# Shaping a minibinder against threonylcarbamoyl-AMP synthase

How do you cover a patch of exposed aromatic and aliphatic side chains when polar groups lie among them and arginines line the edge? Burying the greasy parts is favorable, but every polar group that loses its water needs a new partner. That is the problem posed by our site on threonylcarbamoyl-AMP synthase, from an unclassified Oleiphilus.

Here is the target sequence: MSLSRLSEWQVQFAANILKGGGVIAHPTEAVWGLACHPDNKQAVYKILDLKTRPVEKGLILVSGEACYFDVLLKDLPEALQRKFLAPVTRPTTWLVPDEANRVPSYIKGRFSSVALRLSTHPLIVELSRRVGAPLVSTSANPSGKHPAMNLREARDYFRGRVDYLLPGRLGGFDKPSEIRDLVSGESLRV

And here is our starting minibinder, 64 residues long: HDPNIDEWEFTFKTKDKKSGNIYTIKGKQKYNKKTETSEMLLTFKSSDPDDPAFEKYVHYMLFT

Computed backbone of the complex, before any changes:
């Protein structure tokens, strides 16, 4: 799947909004997501407000580039690093220990681990690359409602309260990511 | 009215920390889910009085 040149313009436009502290809605592997730059605390709180989500519950960091997780993985045993980077058959979010507290509590919530997803979705790959960092990520819905499955549903949930809706295709998966603990391998959501 | 077309408006404001200028982007967007085409009319504004507002129109296929 490749983007047209003008589709690349829209992705760069969205990346500039992210770098400027905005919140976007965009398609992901299975559902629509909300995203912002991880260094913009105010943007993270905007996502939490849009969802009516307590900060204690935490959010996900997603990247299309493994290198943007290097600072979070380098303190782990090599076996755990290889486990995180190993190919997966479906979208997987790993709960990764963050003993050095490199990820702030406004992202990881009340937990000592951080939720990380390495994604192959073209828009996530292009957004993370252009931003030069992982993205804060969560499903595009207020708490207690179904994730938006298309642009219209994302628009109707948030109206003009998101800073941009980036049109695109879902990645063709039928379920949101599996959530697994990296150390134990335990699946917390299948 | 075409059931395949979704329309919305958005506004994004950001402040340049260095200059203190506020930049505002307003957009009107249509998306046709059948043809996968996107159409935007954008207005760019700055709080700097020497930086006049301008518009940009974008209308192309999302993927090829």
């Amino acid at each position: 799947m490749s983007l047209s040149r003008l589709s690349e313009w829209q992705v760069q436009f969205a990346a500039n909004i992210l770098k400027g502290g905005g919140v976007i809605a965009h398609p992901t592997e299975a559902v629509w997501g909300l995203a912002c730059h991880p260094d913009n605390k105010q943007a993270v709180y905007k996502i939490l407000d849009l969802k009516t989500r307590p900060v204690e519950k935490g959010l996900i960091l997603v990247s299309g580039e493994a290198c943007y997780f290097d600072v979070l993985l380098k303190d782990l045993p090599e076996a755990l690093q290889r486990k995180f980077l190993a190919p997966v058959t479906r979208p997987t979010t790993w709960l990764v220990p963050d003993e050095a507290n490199r990820v702030p509590s406004y992202i990881k919530g009340r937990f000592s681990s951080v939720a990380l997803r390495l994604s192959t979705h073209p828009l996530i790959v292009e957004l993370s690359r252009r931003v030069g960092a992982p993205l804060v990520s969560t499903s595009a819905n207020p708490s207690g409602k179904h994730p938006a499955m298309n642009l219209r549903e994302a628009r109707d949930y948030f109206r003009g309260r998101v800073d941009y809706l980036l049109p695109g295709r879902l990645g063709g998966f039928d379920k949101p990511s599996e959530i697994r603990d990296l150390v134990s391998g335990e699946s917390l959501r299948v | 009215h075409d059931p395949n077309i979704d329309e919305w408006e958005f506004t994004f404001k950001t402040k340049d920390k260095k200059s203190g200028n506020i930049y505002t982007i307003k957009g009107k967007q249509k998306y046709n889910k059948k043809t996968e085409t996107s159409e935007m009319l954008l207005t760019f504004k700055s709080s700097d009085p020497d930086d006049p507002a301008f518009e940009k129109y974008v209308h192309y296929m999302l993927f090829t």

Every structure we discuss is computed, and the effect of each change is inferred from those predictions, with nothing measured.

The binder meets the target with three strands, a helix and a few loop residues. In each trial we make one change to the reference, meaning the best design so far, and we carry it forward only if it improves the prediction.

## Thr64 to Ile

With Thr64 changed to Ile, predicted affinity for the target stays about where it is. This is the binder's last residue, in a loop, where threonine rests against the target's Ser4. Isoleucine finds no lasting partner, and the binder's Leu62 also lets go of target Ser7 and Pro167. These contacts near the tail appear to count for little, and we keep threonine.

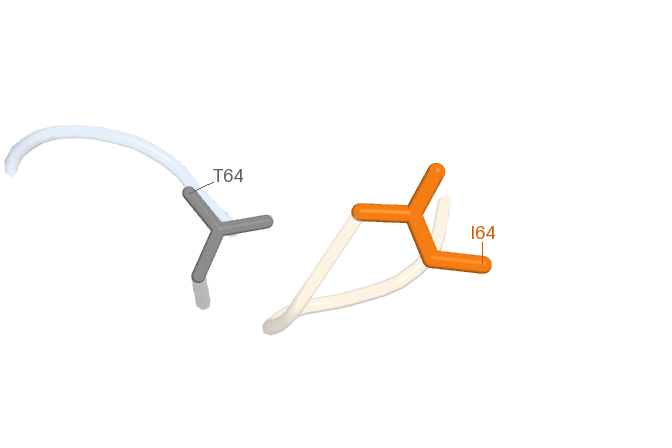
Thr64 to Ile, with the old binder laid onto the new pose, the old side chain gray and the new one orange; target residues, blue in these close-ups, are too distant to be drawn here. Dashes in these pictures mark polar contacts in a single prediction; the description keeps to bonds found in a majority of the models.

## Tyr31 to Pro

Changing Tyr31 to Pro seems to diminish the modelled affinity sharply. From the binder's second strand, tyrosine lies against the target's Leu151 and Pro167. With proline, the binder has no reliable placement on the target. Proline removes both the ring and a backbone NH, and it fits strands poorly, so the damage could be to the contact, the fold or both.

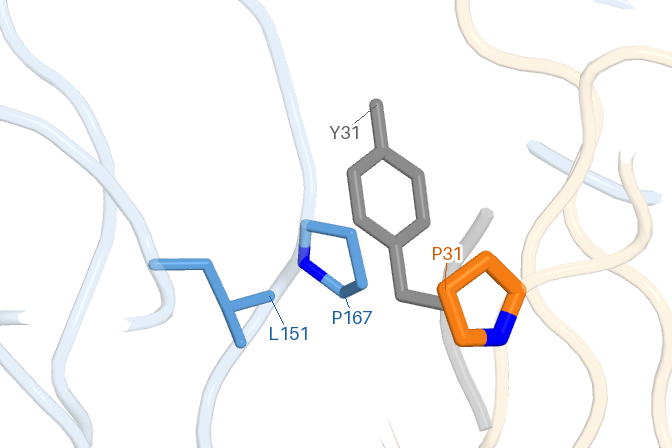
Tyr31 to Pro, with the variant laid onto the earlier pose beside target Leu151 and Pro167.

## Glu36 to Asp

Swapping Glu36 to Asp is predicted to leave us a much weaker binder. Glutamate, on the third strand, both lies along the target's Arg169 and forms a salt bridge with it. Aspartate keeps the bridge but loses the packing, and the backbone hydrogen bond from binder Leu62 to target Ser7 also goes. Charge alone seems insufficient here, and the extra methylene probably supplies useful reach.

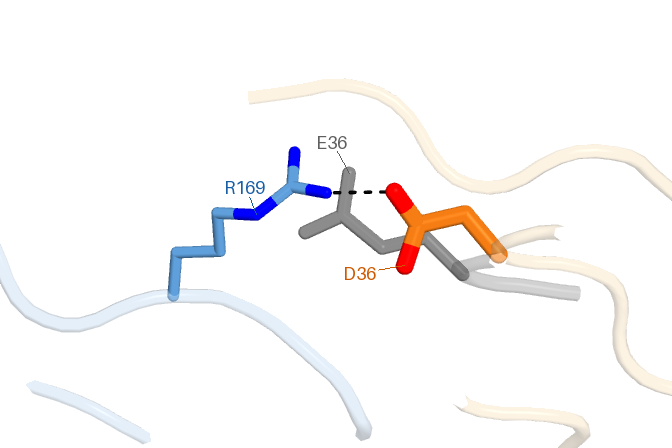
Glu36 to Asp, shown with the target's Arg169.

## Tyr60 to Arg

Between the reference and the Tyr60 to Arg variant, neither is the clearly better predicted binder. Tyrosine, in the helix, touches the target's Leu6, while arginine holds no consistent contact. Elsewhere, binder Val58 and Leu62 lose contacts, but binder Phe63 takes up target Leu6 and binder Ile5 gains a backbone hydrogen bond to target Arg152. The gains may offset the losses, and tyrosine stays.

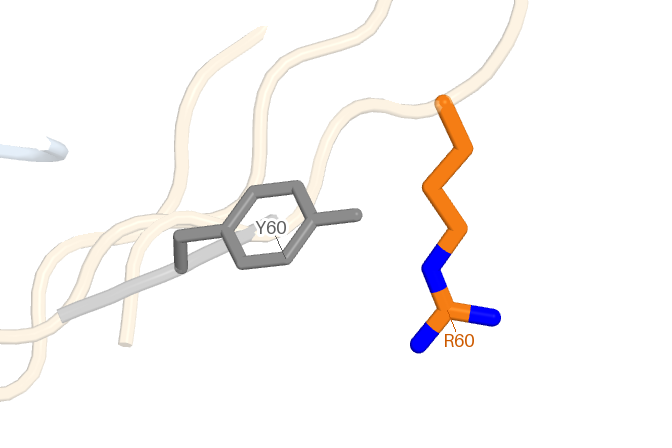
Tyr60 to Arg, with the old binder laid onto the new pose and no target residue near enough to draw.

## Gln29 to Ser

Following the change of Gln29 to Ser, the design is expected to bind far more weakly. Glutamine, on the second strand, only grazes the target's Gln10, Tyr164, Leu165 and Pro167, yet with serine no convincing complex emerges. Such light contacts hardly explain so large a loss. Perhaps the shorter side chain leaves a gap between the two surfaces.

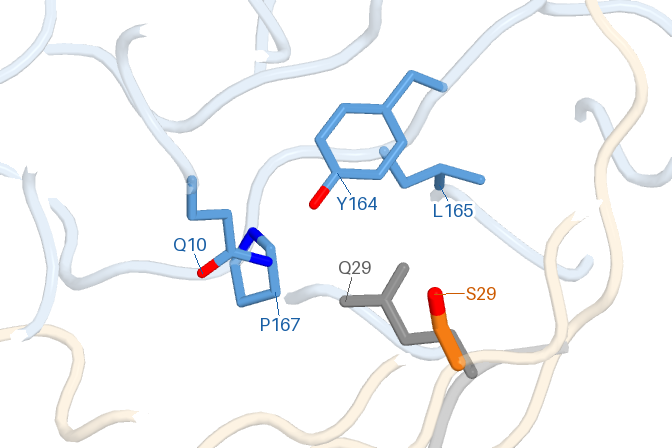
Gln29 to Ser, shown with target Gln10, Tyr164, Leu165 and Pro167.

## Lys56 to Gly

If we take Lys56 to Gly, computed affinity falls steeply. This helix lysine leans on the target's Trp9, and with glycine the binder's position becomes uncertain. Lysine's long hydrocarbon stem can cover an indole ring, whereas glycine offers no side chain and tends to loosen helices. Either effect could be responsible.

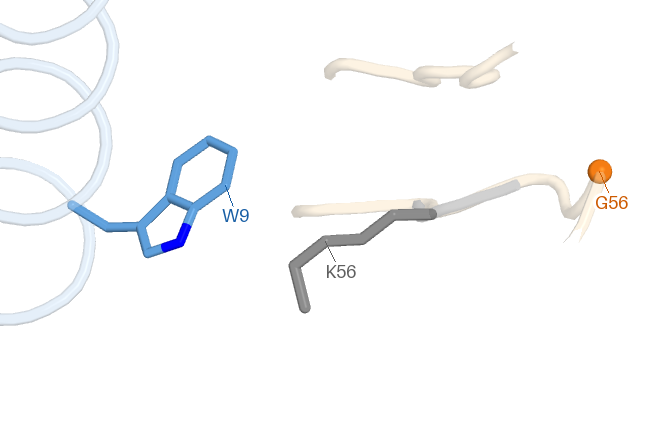
Lys56 to Gly, with the variant laid onto the earlier pose beside target Trp9.

## Gln29 to Leu

Changing Gln29 to Leu appears to cut predicted affinity severely. In place of glutamine's glancing contacts around the target's Gln10 and Tyr164, we get no trustworthy binding arrangement. Leucine has roughly the same bulk but cannot hydrogen bond through its side chain. Taken with serine, this suggests that the position needs both length and a polar tip.

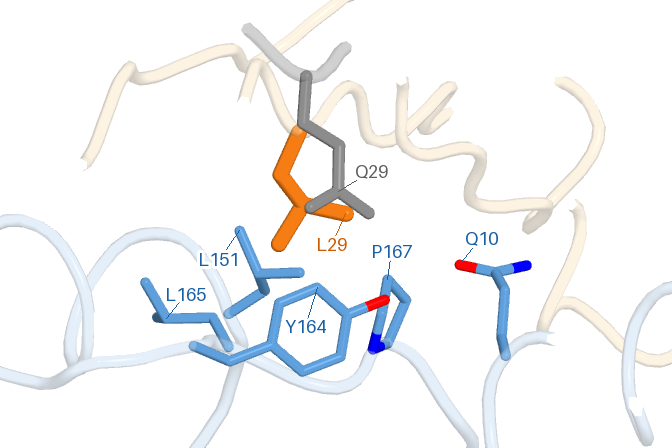
Gln29 to Leu, with the variant laid onto the earlier pose near target Gln10, Leu151, Tyr164, Leu165 and Pro167.

## Glu7 to Ser

Switching Glu7 to Ser leaves an about equally good binder in the prediction. This first-strand residue hydrogen bonds to the target's Arg155 through its backbone, and serine does the same, which may be why the charge is dispensable. Binder Leu62 picks up a contact with target Gly168, to no evident benefit. The reference keeps glutamate.

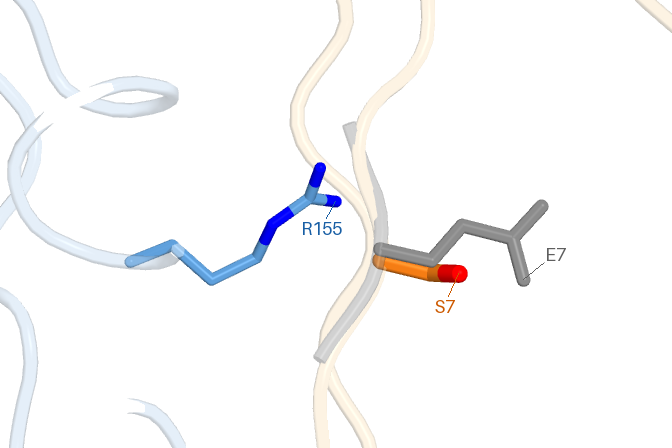
Glu7 to Ser, shown with the target's Arg155.

## Ser38 to Phe

Of the reference and the Ser38 to Phe variant, the better predicted binder is the reference, by a wide margin. Serine sits on the third strand, just brushing the target's Gln10 and Pro167. With phenylalanine, the binder cannot be placed with any certainty. A light contact need not mean spare room, and the ring probably crowds the interface.

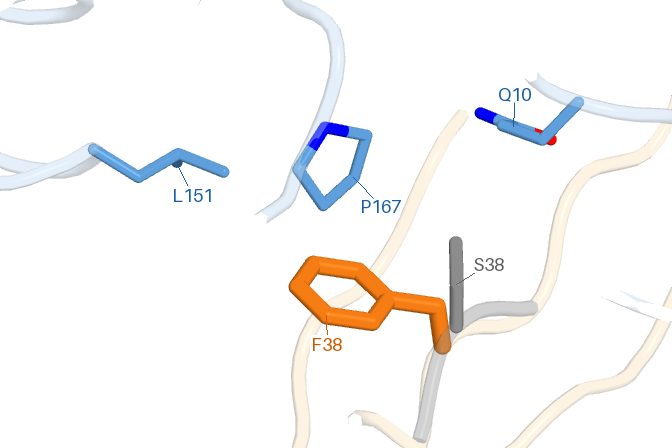
Ser38 to Phe, shown with target Gln10, Leu151 and Pro167.

## Gln29 to Glu

After the change of Gln29 to Glu, the design is predicted to bind more strongly. Where glutamine only skims the target's Tyr164, glutamate packs against it and forms a hydrogen bond. Binder Ile5 also gains a backbone hydrogen bond to target Arg152.

Glutamate keeps the length that serine lacks and the polarity that leucine lacks, and its carboxylate is a stronger acceptor than an amide for a tyrosine hydroxyl. That plausibly accounts for all three results. The Glu29 design becomes our reference.

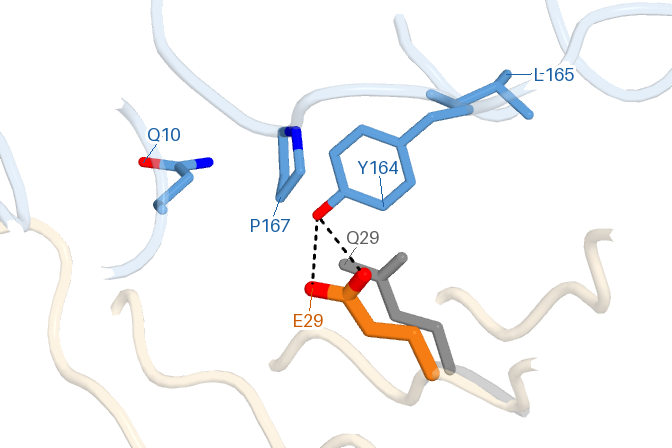
Gln29 to Glu, shown with target Gln10, Tyr164, Leu165 and Pro167.

## Phe63 to His

When we change Phe63 to His, expected affinity drops a long way. In the new reference, this helix phenylalanine nestles against the target's Arg5 and Arg169. Histidine makes only faint contact with target Arg5, Leu6 and Ser7. Its smaller, more polar ring is probably a poorer partner for the arginines, and a new hydrogen bond from binder Glu29 to target Gln10 does not make up the difference.

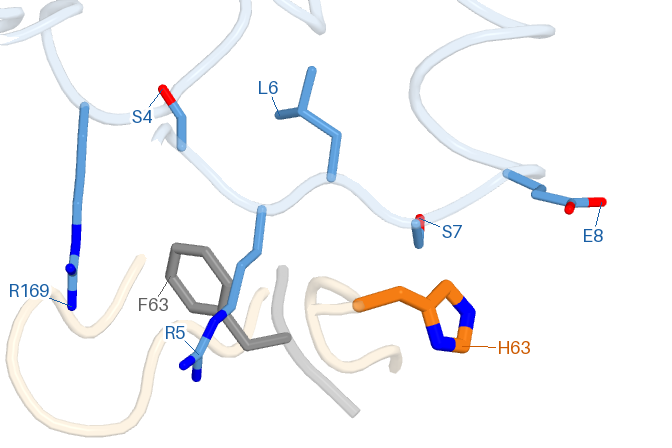
Phe63 to His, shown with the target's Ser4 through Glu8 and Arg169.

## Phe63 to Trp

Changing Phe63 to Trp seems to lower computed affinity, though less than histidine does. Tryptophan retains the target's Arg169 but trades Arg5 for Met1, Leu3 and Pro122. Binder Met40 comes away from target Trp9, while binder Pro3 and Glu29 gain hydrogen bonds. A hydrophobic ring apparently suits the position, but the larger one may fit only by disturbing the packing elsewhere.

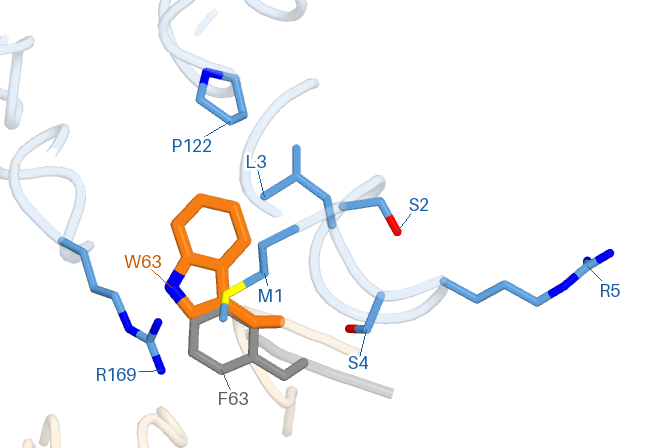
Phe63 to Trp, shown with the target's Met1 through Arg5, Pro122 and Arg169.

## Trp8 to Phe

Swapping Trp8 to Phe gives what is modelled as a far weaker binder. On the first strand, tryptophan fits against the target's Leu151, Arg155, Leu165 and Pro167. Phenylalanine touches all of these and adds Tyr164, so its partners alone do not explain the result. The smaller ring may fill the space less snugly. Binder Glu29 also stops packing against target Tyr164, although it gains a hydrogen bond to target Gln10.

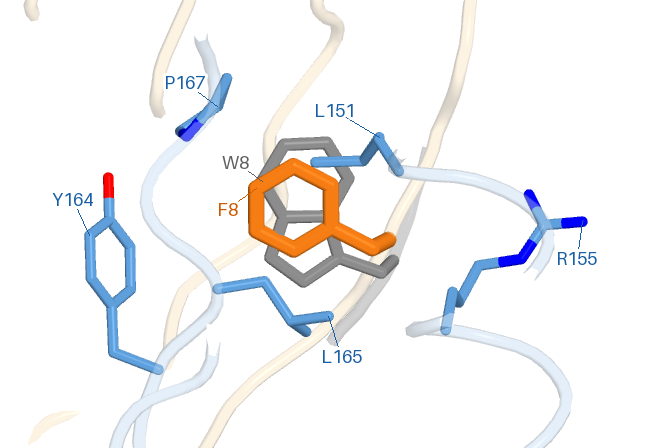
Trp8 to Phe, shown with target Leu151, Arg155, Tyr164, Leu165 and Pro167.

## Glu7 to Leu

Set the Glu7 to Leu variant beside the reference, and the reference is by far the better predicted binder. The backbone hydrogen bond to the target's Arg155 survives, and binder Glu29 and Ser38 both gain hydrogen bonds to target Gln10, so the contacts offer no explanation. Since serine is tolerated in the earlier reference, the position may simply need a polar side chain.

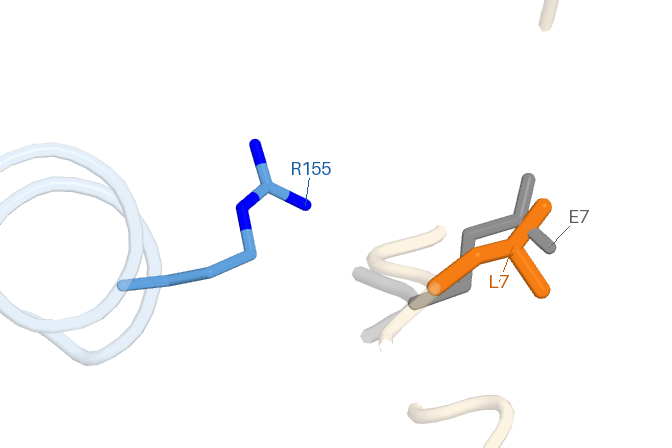
Glu7 to Leu, shown with the target's Arg155.

## Glu36 to Asn

Following the change of Glu36 to Asn, predicted binding is much weaker. Both the salt bridge and the packing with the target's Arg169 disappear, leaving a marginal contact. The binder shifts, its Ile5 and Thr14 losing hydrogen bonds to target Arg152 and Gly20 as its Lys56 and Met61 meet target Trp9 and Leu3. Asparagine is as short as aspartate and also neutral, so glutamate's reach, probably together with its charge, seems to matter.

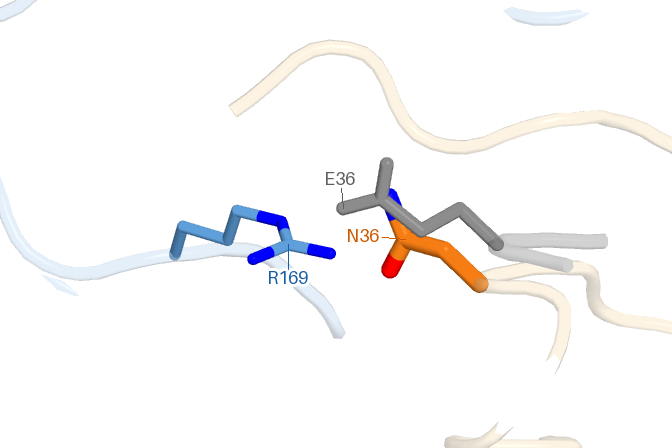
Glu36 to Asn, shown with the target's Arg169.

## His59 to Phe

With His59 changed to Phe, affinity for the target is predicted to increase. Neither side chain at this helix position keeps a steady hold on the target, so the effect is presumably indirect. The binder settles differently: its Glu29 and Ser38 hydrogen bond to target Gln10, its Tyr60 leaves Gln10 and hydrogen bonds to target Asn16, and its Val58 releases target Trp9.

Phenylalanine may alter how the helix sits against the binder's own strands. The bonds to target Gln10 are unlikely to be the whole story, since they also appear in variants that fare poorly. We carry Phe59 forward with Glu29 as the reference.

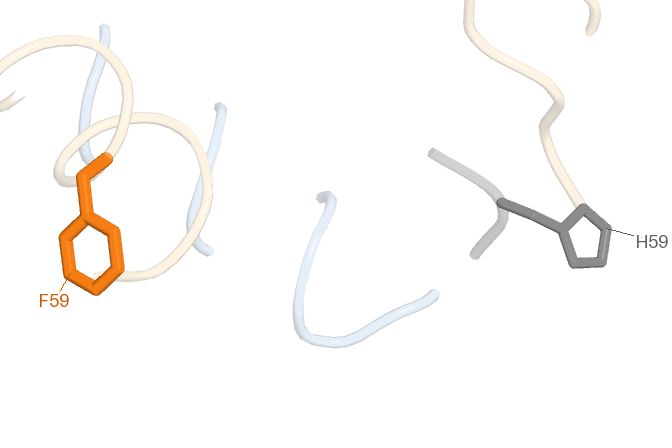
His59 to Phe, with the old binder laid onto the new pose and no target residue near enough to draw.

## Leu62 to Lys

Changing Leu62 to Lys seems to diminish modelled affinity. Leucine, in the helix, makes a backbone hydrogen bond to the target's Trp9, while lysine has no persistent contact. Binder Leu42 also loses target Trp9, and binder Tyr60 loses target Asn16, even as binder Met61 and Phe63 move onto Trp9. Lysine has the same backbone groups, so its charged side chain probably acts by reseating the helix. We keep leucine.

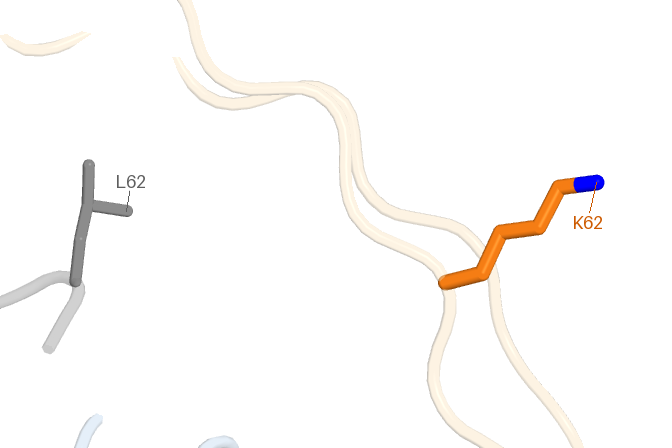
Leu62 to Lys, with the old binder laid onto the new pose and no target residue near enough to draw.

## What this target asks of a binder

The best design carries Gln29 to Glu and His59 to Phe. It is predicted to bind far better than the starting design, with a confidently modelled interface.

Here is its sequence: HDPNIDEWEFTFKTKDKKSGNIYTIKGKEKYNKKTETSEMLLTFKSSDPDDPAFEKYVFYMLFT

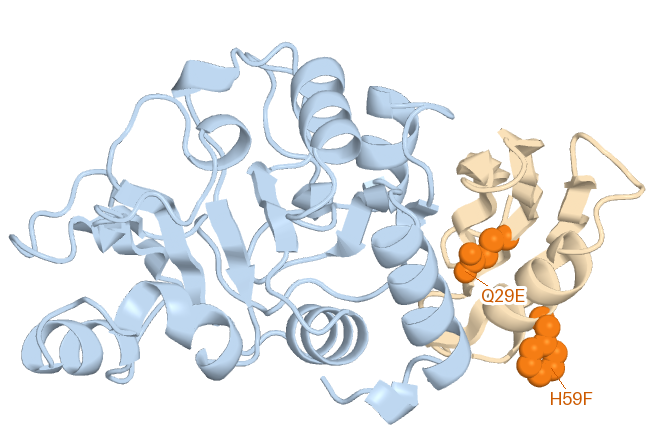
The whole final complex, with the target pale blue, the binder pale orange and the changed side chains, Glu29 and Phe59, as orange spheres.

The predictions favor a sheet that presents large hydrophobic side chains. The binder's Trp8 and Tyr31 cover the region around target Pro167, and both resist the replacement tried. Binder Phe10, Ile25, Met40 and Leu42 together cover target Trp9, Phe13 and Tyr164, while binder Phe12 lies against target Ile17, though these positions go untested.

Among the binder's polar positions, the predictions favor glutamate at 29, to reach target Tyr164 and Gln10, and at 36, to pair with and lie along target Arg169. A small serine suits position 38. Along the first strand, backbone hydrogen bonds and the binder's Asp6 engage target Arg152 and Arg155. In the helix, the preferred residues are Phe59, Leu62 and Phe63, even though neither ring has a steady target contact in the final complex.

The predictions argue against proline at binder position 31, glycine at 56, a smaller ring at 8, a shorter side chain at 29 or 36, bulk at 38, leucine at 7 or 29, and lysine at 62. Overall, they favor a binder that covers the greasy patch fully and meets the polar groups with side chains long enough to reach them.